Student: The target is small ribosomal subunit protein bS6 from Fusobacteriia: MTNYEIMFILSTQLTEEEKKANVEKVESILTQAGATEVKTEIMGDRKLAYPIKKKENGYYVLTKFSMDGTQLTEVEKKLNISEYLMKYMIVKL

The starting minibinder is: GSFRKLAEIIKPGSEIKLKKVSDNEFKLTVDDDVFTLTLKDGNVYITQGDFEASLNSSDDTAKYIIAEYLMFAGFSRDDAYKFLDALLEINQ

Predicted starting complex, target first:
């Protein structure tokens, strides 16, 4: 078990319900891969370093979790096909 | 958080160098620290010893990857662009 952090970005144009649902989808991807101690913090609206899909801003979310590192590639594959994610970065703690 | 801890390696005034090793591997030097950037399966992997970070990216230039990283670490867009501009001046 290794400690990780993921920062991911959703569209600011989503409704509050859609934002909550998409955060839960990311958390589900993690828990289905065996992640535990999943803790999410909303960072909020922030400017992007460069436009993504013509958007200048994103809704930033930080999730901390513990997971077996052998599951990381499978988590990344699922995140990469998640159309609701504008961008993400995972860091091993 | 851990993203802010990583931003402490890249500071105003840092010397930043990028060297292409192969089609999918680069060496990024920040002052005395050397990181490996590996492109694989639509992701960029940033590694040094036990430190590991991964992001999805369609942009294969390490400068934009550094700018995104700084934004994730809490830097303003303007400050991230200052580092991006400095990197562009170093790479020819």
């Amino acid at each position: 078990m290794t400690n990780y952090e993921i920062m991911f970005i959703l569209s600011t144009q989503l409704t509050e319900e859609e934002k909550k649902a998409n955060v839960e989808k990311v958390e589900s991807i993690l828990t289905q891969a065996g992640a535990t101690e999943v803790k999410t913090e909303i960072m909020g609206d922030r400017k992007l370093a460069y436009p993504i899909k013509k958007k200048e801003n994103g809704y930033y979310v930080l999730t901390k979790f513990s997971m077996d590192g052998t599951q990381l590639t499978e988590v990344e594959k699922k995140l990469n096909i998640s159309e609701y994610l504008m961008k993400y970065m995972i860091v091993k703690l | 958080g851990s993203f802010r801890k990583l931003a402490e390696i890249i500071k105003p005034g840092s010397e930043i160098k990028l060297k292409k090793v192969s089609d999918n591997e680069f060496k990024l030097t920040v002052d005395d620290d050397v990181f490996t950037l590996t492109l694989k399966d639509g992701n960029v992997y940033i590694t040094q010893g036990d430190f590991e970070a991964s992001l999805n990216s369609s942009d294969d230039t390490a400068k934009y990857i550094i700018a995104e990283y700084l934004m994730f670490a809490g830097f303003s867009r303007d400050d991230a662009y200052k580092f991006l501009d400095a990197l562009l001046e170093i790479n020819q």

Every structure and binding outcome here is a computed prediction, with no measurement behind it.

What do the binder changes Glu68Lys and Ser76Gln do?

Tutor: The mutant scores below the start, which remains the parent sequence. Binder Glu68 forms a salt bridge with target Lys87, so a lysine there may be repelled. The mutant has no reliable placement to confirm this.

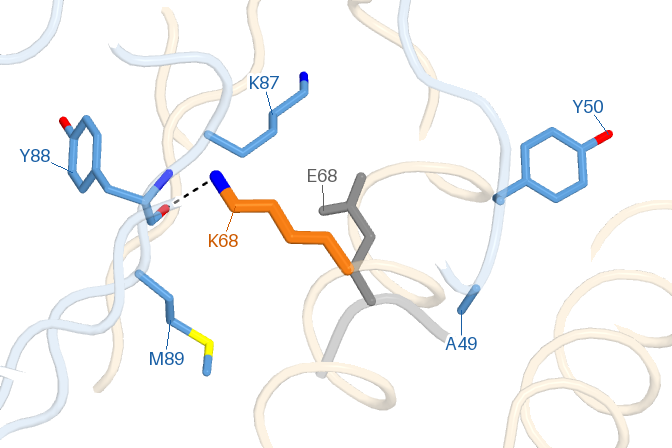
Glu68Lys beside target Tyr50 and Lys87, with the old side chain gray, the new one orange and target residues blue. Here and below, any dashes link polar atoms that lie close in one sampled model; the text follows the consensus of the predictions, so the two can differ.

Student: What about Glu25Thr, Ala62Pro and Met71Gln?

Tutor: The modelled interface improves, and this becomes the parent sequence. In the binder's second helix, Met71 only rests against target Ala49. Gln71 hydrogen-bonds to the backbone of target Ala49 and Tyr50, and through its own backbone to target Tyr60. An amide plausibly suits this loop's exposed backbone, though the other changes, without steady contacts, may contribute.

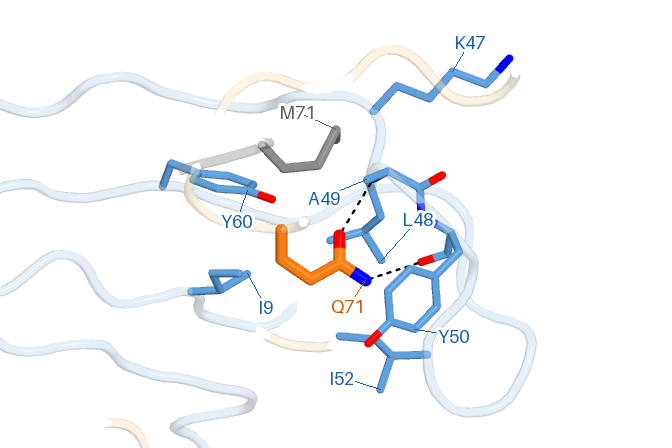
Met71Gln with target Leu48, Ala49, Tyr50 and Tyr60.

Student: And Ile46Leu with Tyr69Leu?

Tutor: This mutant is predicted to bind much more tightly, so both changes carry forward. Binder Leu69 touches target Met89 just as tyrosine does, and binder Leu46 has no lasting contact. Elsewhere, binder Phe51 gains target Val91, but the contacts don't explain so large a gain.

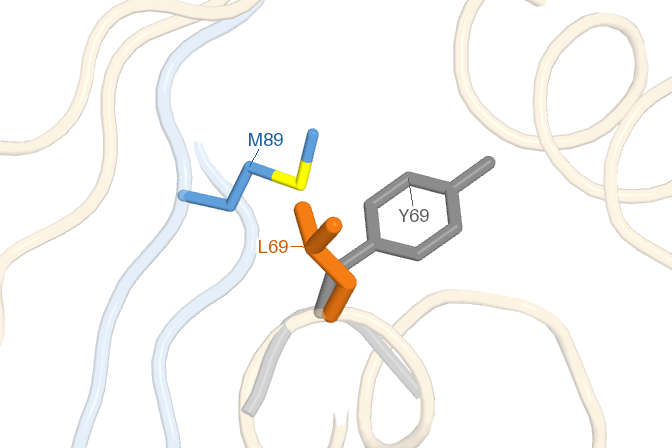
Tyr69Leu beside target Met89.

Student: How do Tyr45Met, Leu55Tyr and Leu70Val fare?

Tutor: They score far below the parent sequence and are dropped. Binder Met45 loses the tyrosine's hydrogen bond and packing with target Glu76. That may be the main cost, since binder Tyr55 still meets target Met89 and binder Val70 adds packing.

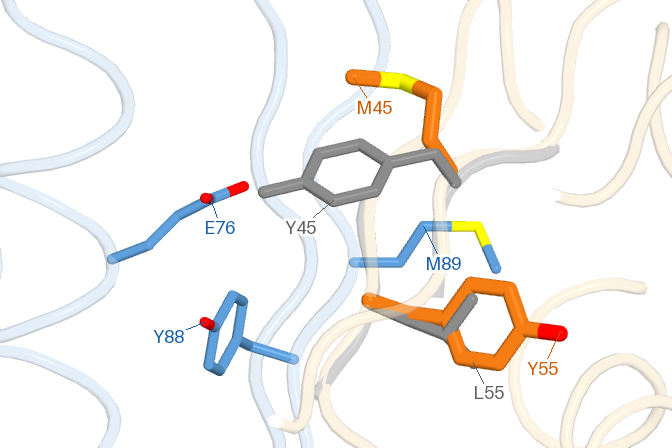
Leu55Tyr and Tyr45Met with target Glu76, Tyr88 and Met89.

Student: What happens with Ser2Met and Ser54Lys?

Tutor: Predicted binding is much weaker, with no dependable pose. In the parent sequence, Ser2 contacts target Glu5 and Val91, while Ser54 pairs its backbone with target Ile90 and hydrogen-bonds to target Glu76. Longer side chains may not fit these sites.

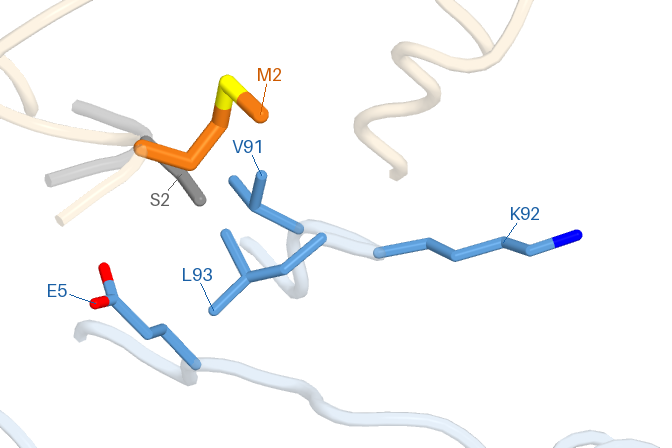
Ser2Met near target Glu5 and Val91.

Student: Asn43Tyr, Leu70Phe and Phe75Val?

Tutor: The modelled interface deteriorates sharply. Binder Asn43 hydrogen-bonds to target Asn80 and Tyr88. Tyrosine keeps only the first bond and leans on target Glu76, which binder Tyr45 no longer reaches, suggesting that the new ring displaces its neighbour.

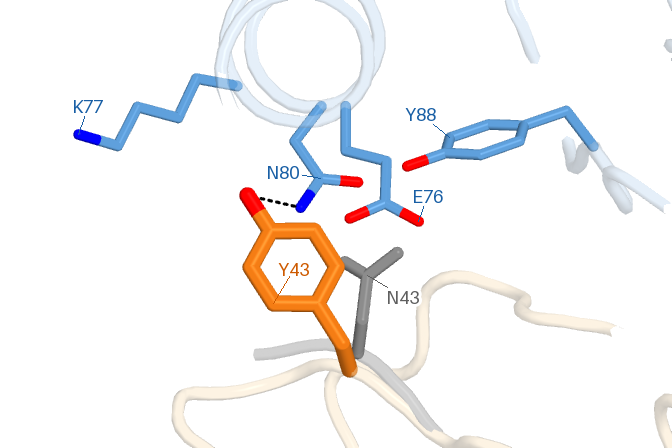
Asn43Tyr with target Glu76, Asn80 and Tyr88.

Student: What of Glu52Ile and Leu84Gln?

Tutor: The pair is predicted to be strongly deleterious. Binder Ile52 keeps the backbone pairing with target Lys92 but cannot form the salt bridge. Binder Gln84 gives up leucine's contact with target Tyr50, and either loss could matter.

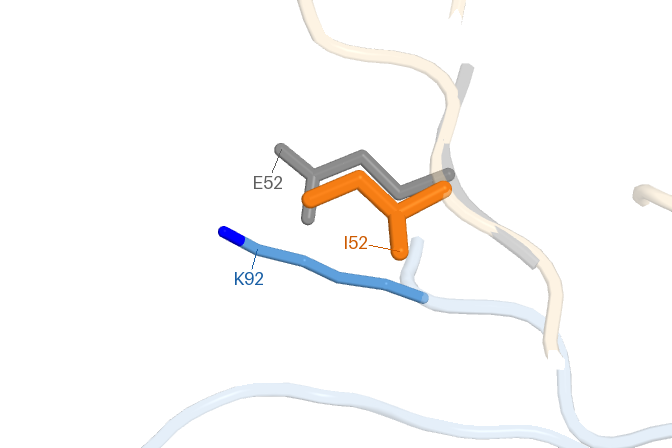
Glu52Ile beside target Lys92.

Student: And Gln71Met with Phe72Gln?

Tutor: This scores far below the parent sequence and cannot be placed reliably. Binder Phe72 lies against target Met7, Ile9, Lys87, Tyr88 and Met89, a largely hydrophobic surface that glutamine probably covers poorly. The binder also loses its loop-binding amide at 71.

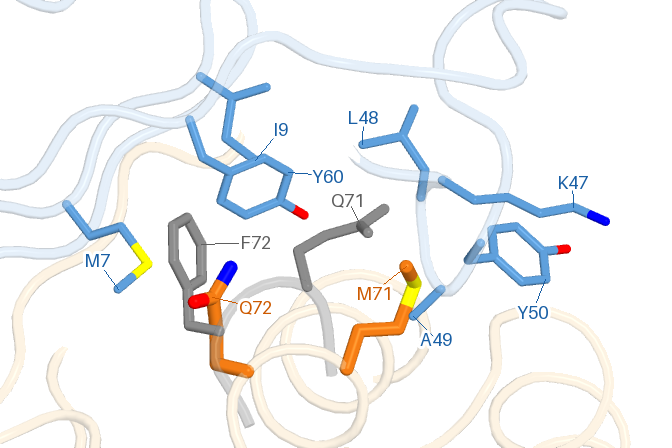
Gln71Met and Phe72Gln, overlaid on the parent's pose, near target Met7, Ile9 and Ala49.

Student: How about Ser2Asn, Phe3Val, Asn43Arg and Asn56Met?

Tutor: Much weaker binding is predicted, and the pose is uncertain. Binder Phe3 spans a patch including target Met7, Leu62, Met89 and Val91, likely too broad for valine. Both binder asparagines that hydrogen-bond to target Tyr88 also go, so the causes can't be separated.

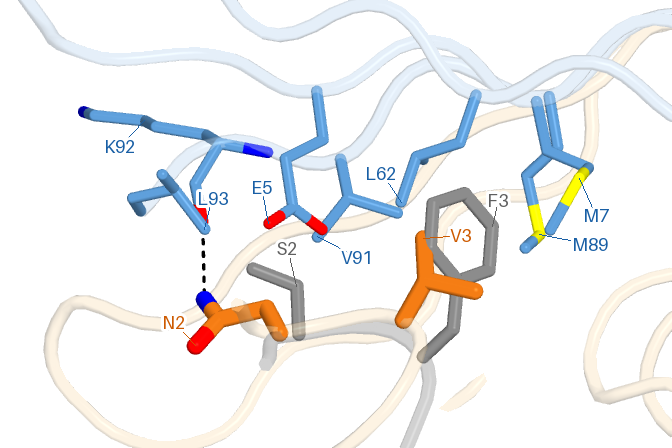
Phe3Val and Ser2Asn with target Glu5, Met7, Leu62 and Val91.

Student: Phe3Tyr, Gln71Glu, Phe75Ile and Arg77His?

Tutor: Together they make the modelled interface deteriorate greatly. Binder Tyr3 has no steady hold on the hydrophobic patch, perhaps because its hydroxyl resists burial. Binder Glu71 loses the bond to target Tyr50's backbone, and binder His77 lacks arginine's salt bridge to target Glu56.

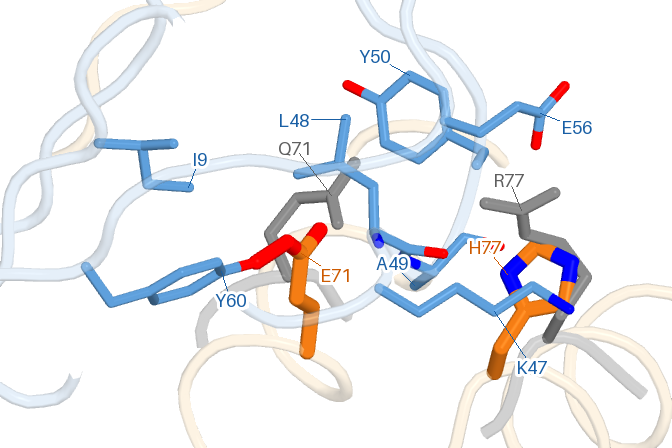
Gln71Glu and Arg77His with target Ala49, Tyr50, Glu56 and Tyr60.

Student: What do Asn43Ile, Ser58Gln and Leu84Asn do?

Tutor: They are predicted to be deleterious. Binder Ile43 touches target Glu76 but cannot replace the hydrogen bonds to target Asn80 and Tyr88, and binder Asn84 loses target Tyr50. Binder position 58 only grazes target Lys87 either way.

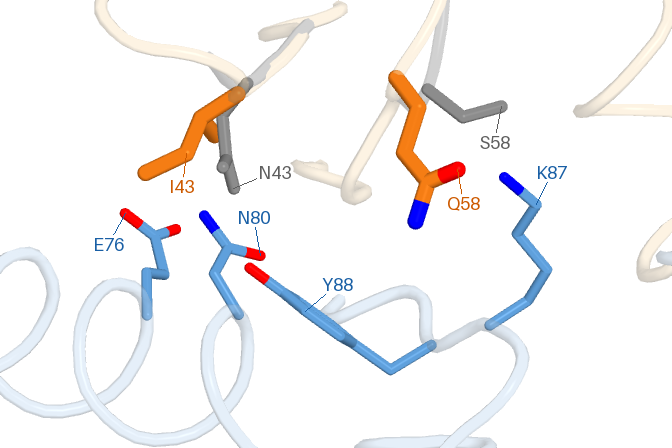
Asn43Ile and Ser58Gln with target Glu76, Asn80, Lys87 and Tyr88.

Student: And Glu52Leu with Glu68Lys?

Tutor: That mutant is predicted to bind much more weakly. The salt bridges to target Lys92 and Lys87 both vanish, and binder Lys68 puts a positive charge beside the latter. New packing by binder Phe51 apparently cannot compensate.

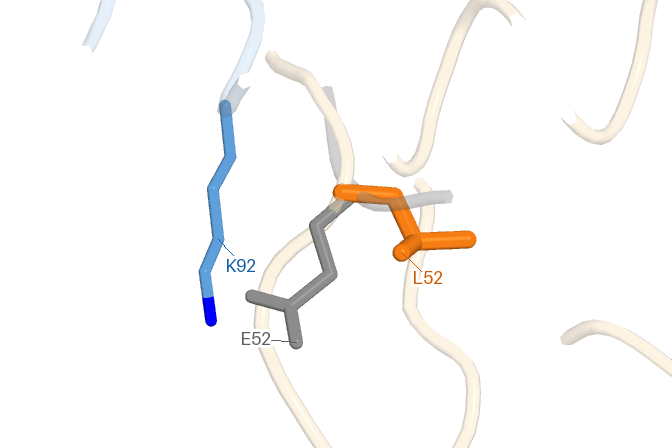
Glu52Leu beside target Lys92.

Student: What about Phe3Tyr, Leu6Trp, Phe72Tyr and Arg77Phe?

Tutor: They score far below the parent sequence. Binder Tyr3 retains only target Met7, and binder Trp6 hardly reaches target Met89, which leucine contacts. Binder Tyr72 gains hydrogen bonds to the target backbone but loses target Ile9. Binder Phe77 lies along the target loop without arginine's polar bonds.

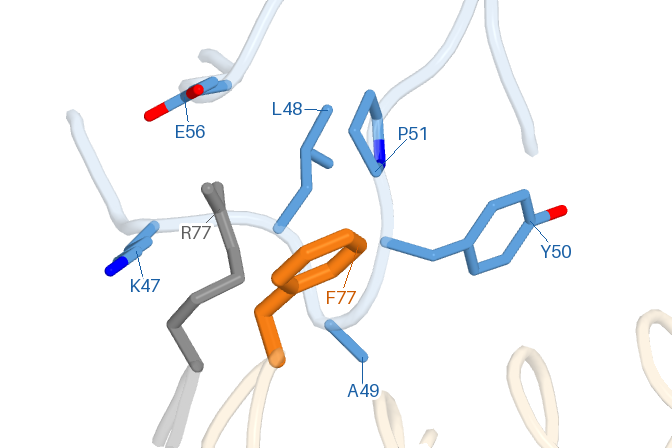
Arg77Phe with target Lys47, Ala49, Pro51 and Glu56.

Student: Suppose Phe72Tyr and Arg77Phe come with Asn43Lys and Gln71Arg?

Tutor: The set is predicted to be highly deleterious, and no trustworthy pose emerges. It replaces three hydrogen-bonding binder side chains at once, including two that hold the backbone of target Ala49, which may undo the grip on that loop.

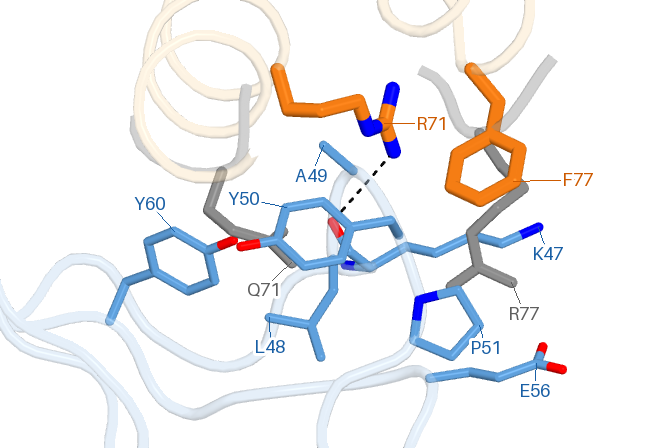
Arg77Phe and Gln71Arg near target Lys47, Ala49 and Glu56.

Student: Ala67Glu, Phe72Ile and Leu84Phe?

Tutor: The modelled interface deteriorates severely. Binder Ile72 keeps target Met7 and Met89 but misses the ring's other partners. Binder Glu67 still touches target Tyr50, whereas binder Phe84 does not. Hydrophobicity without the matching shape seems insufficient.

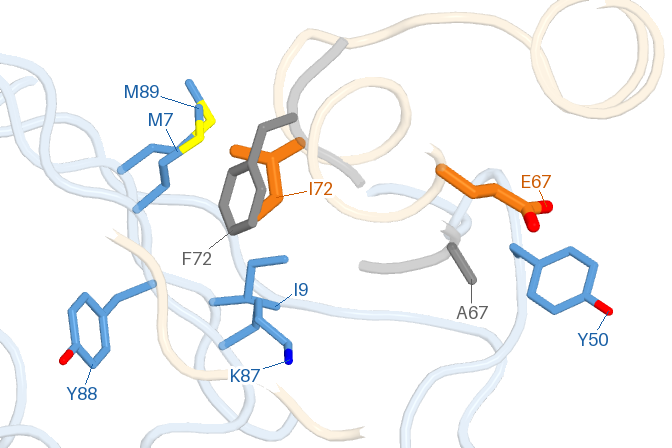
Phe72Ile and Ala67Glu with target Met7, Ile9, Tyr50 and Met89.

Student: How do Asn56Asp, Gln71Phe and Ser76Ala compare?

Tutor: They score far lower. Binder Asp56 preserves asparagine's contacts, and binder Ala76 loses only a glancing one. Binder Phe71 rests on target Ala49 with none of glutamine's hydrogen bonds, making it the likeliest cause.

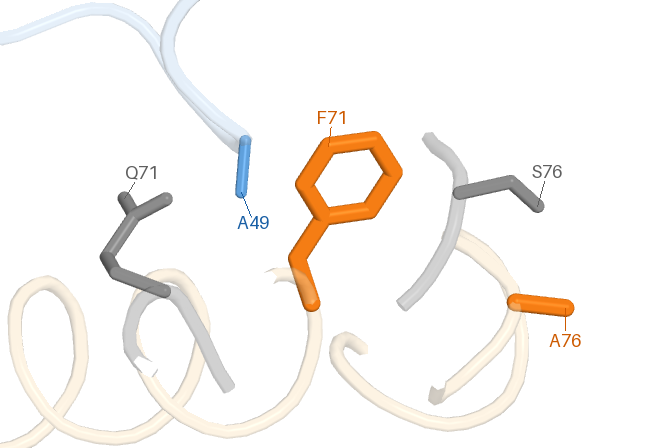
Gln71Phe and Ser76Ala near target Ala49, with the parent binder overlaid on the mutant's pose.

Student: And Leu6Phe, Asn43Ser, Ala67Ile and Ala80Leu?

Tutor: Binding is expected to be far weaker, with the placement unresolved. Binder Leu6, Ala67 and Ala80 sit against target Met89, Tyr50 and Ala49 respectively, so larger residues may crowd them. Serine may also be too short to replace binder Asn43's bonds.

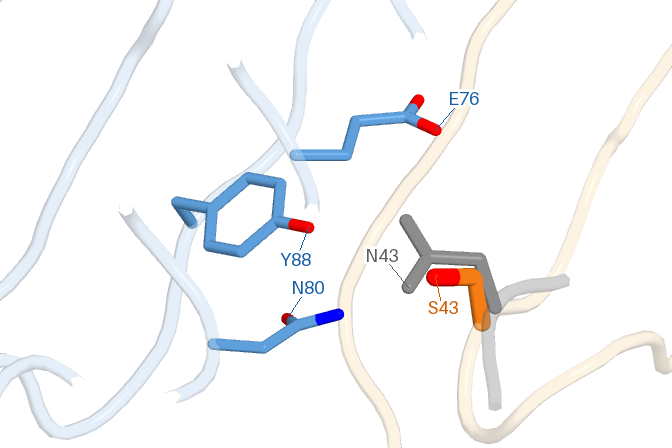
Asn43Ser near target Glu76, Asn80 and Tyr88.

Student: What of Ser54Asp, Gln71Arg, Phe72Tyr and Arg77Phe?

Tutor: This mutant scores far below the parent sequence and has no credible pose. Aspartate may repel target Glu76, the hydrogen-bond partner of binder Ser54, but the other three changes also fare badly alongside Asn43Lys.

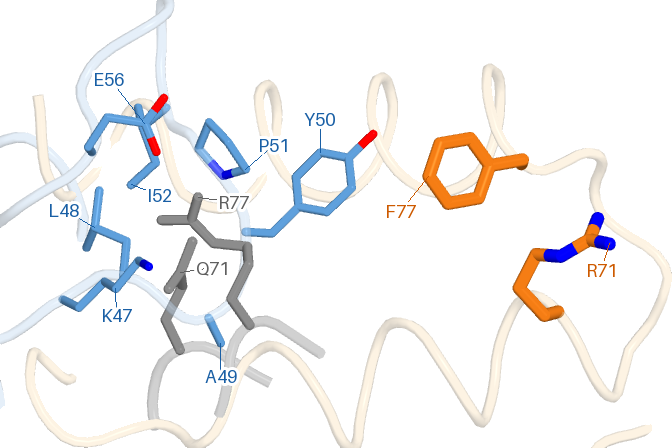
Arg77Phe and Gln71Arg, overlaid on the parent's pose, near target Lys47, Tyr50 and Glu56.

Student: How about Phe26Tyr, Gln48Asp, Leu55Phe and Lys82Ala?

Tutor: They are predicted to be beneficial, and all are kept. Binder Phe55 takes over leucine's contact with target Met89, which binder Ala53 now also touches. The other three make no steady target contact. The ring may fit the methionine better, but no mutant isolates it.

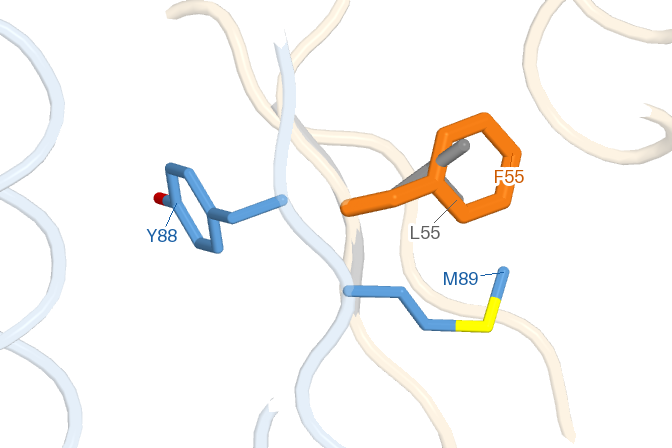
Leu55Phe beside target Tyr88 and Met89.

Student: Which design comes out best?

Tutor: That one, which scores far above the start. It carries Glu25Thr, Phe26Tyr, Ile46Leu, Gln48Asp, Leu55Phe, Ala62Pro, Tyr69Leu, Met71Gln and Lys82Ala: GSFRKLAEIIKPGSEIKLKKVSDNTYKLTVDDDVFTLTLKDGNVYLTDGDFEASFNSSDDTPKYIIAELLQFAGFSRDDAYAFLDALLEINQ

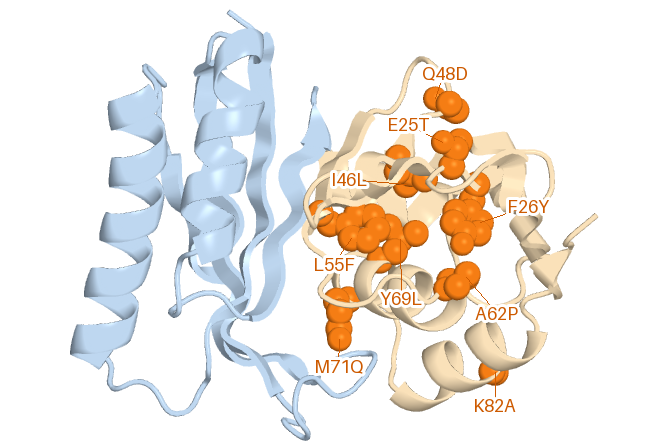
The final complex, with the target pale blue, the binder pale orange and side chains that differ from the start as orange spheres.

Student: So what does this target want from a binder?

Tutor: The changes come in groups, so each position's role is an inference. The predictions favor covering the target's hydrophobic sheet around Met7, Met89 and Val91 with binder Phe3 and Phe72, supported by Leu6, Phe55 and Leu69.

They also favor a binder strand paired with the backbone of target Ile90 and Lys92, surrounded by matched polar groups. Binder Tyr45 and Ser54 offer hydroxyls to target Glu76, binder Asn43 offers an amide to target Asn80 and Tyr88, and binder Glu52 and Glu68 offer negative charges to target Lys92 and Lys87.

At the target loop from Leu48 to Pro51, they favor side chains that hydrogen-bond to its backbone: binder Gln71 and Arg77, the latter also pairing with target Glu56. Binder Ala67, Ala80, Tyr81 and Leu84 supply packing there.

The predictions argue against removing the salt bridges, adding hydroxyls to binder Phe3 or Phe72, shrinking those rings, or trading hydrogen-bonding side chains for hydrophobic bulk.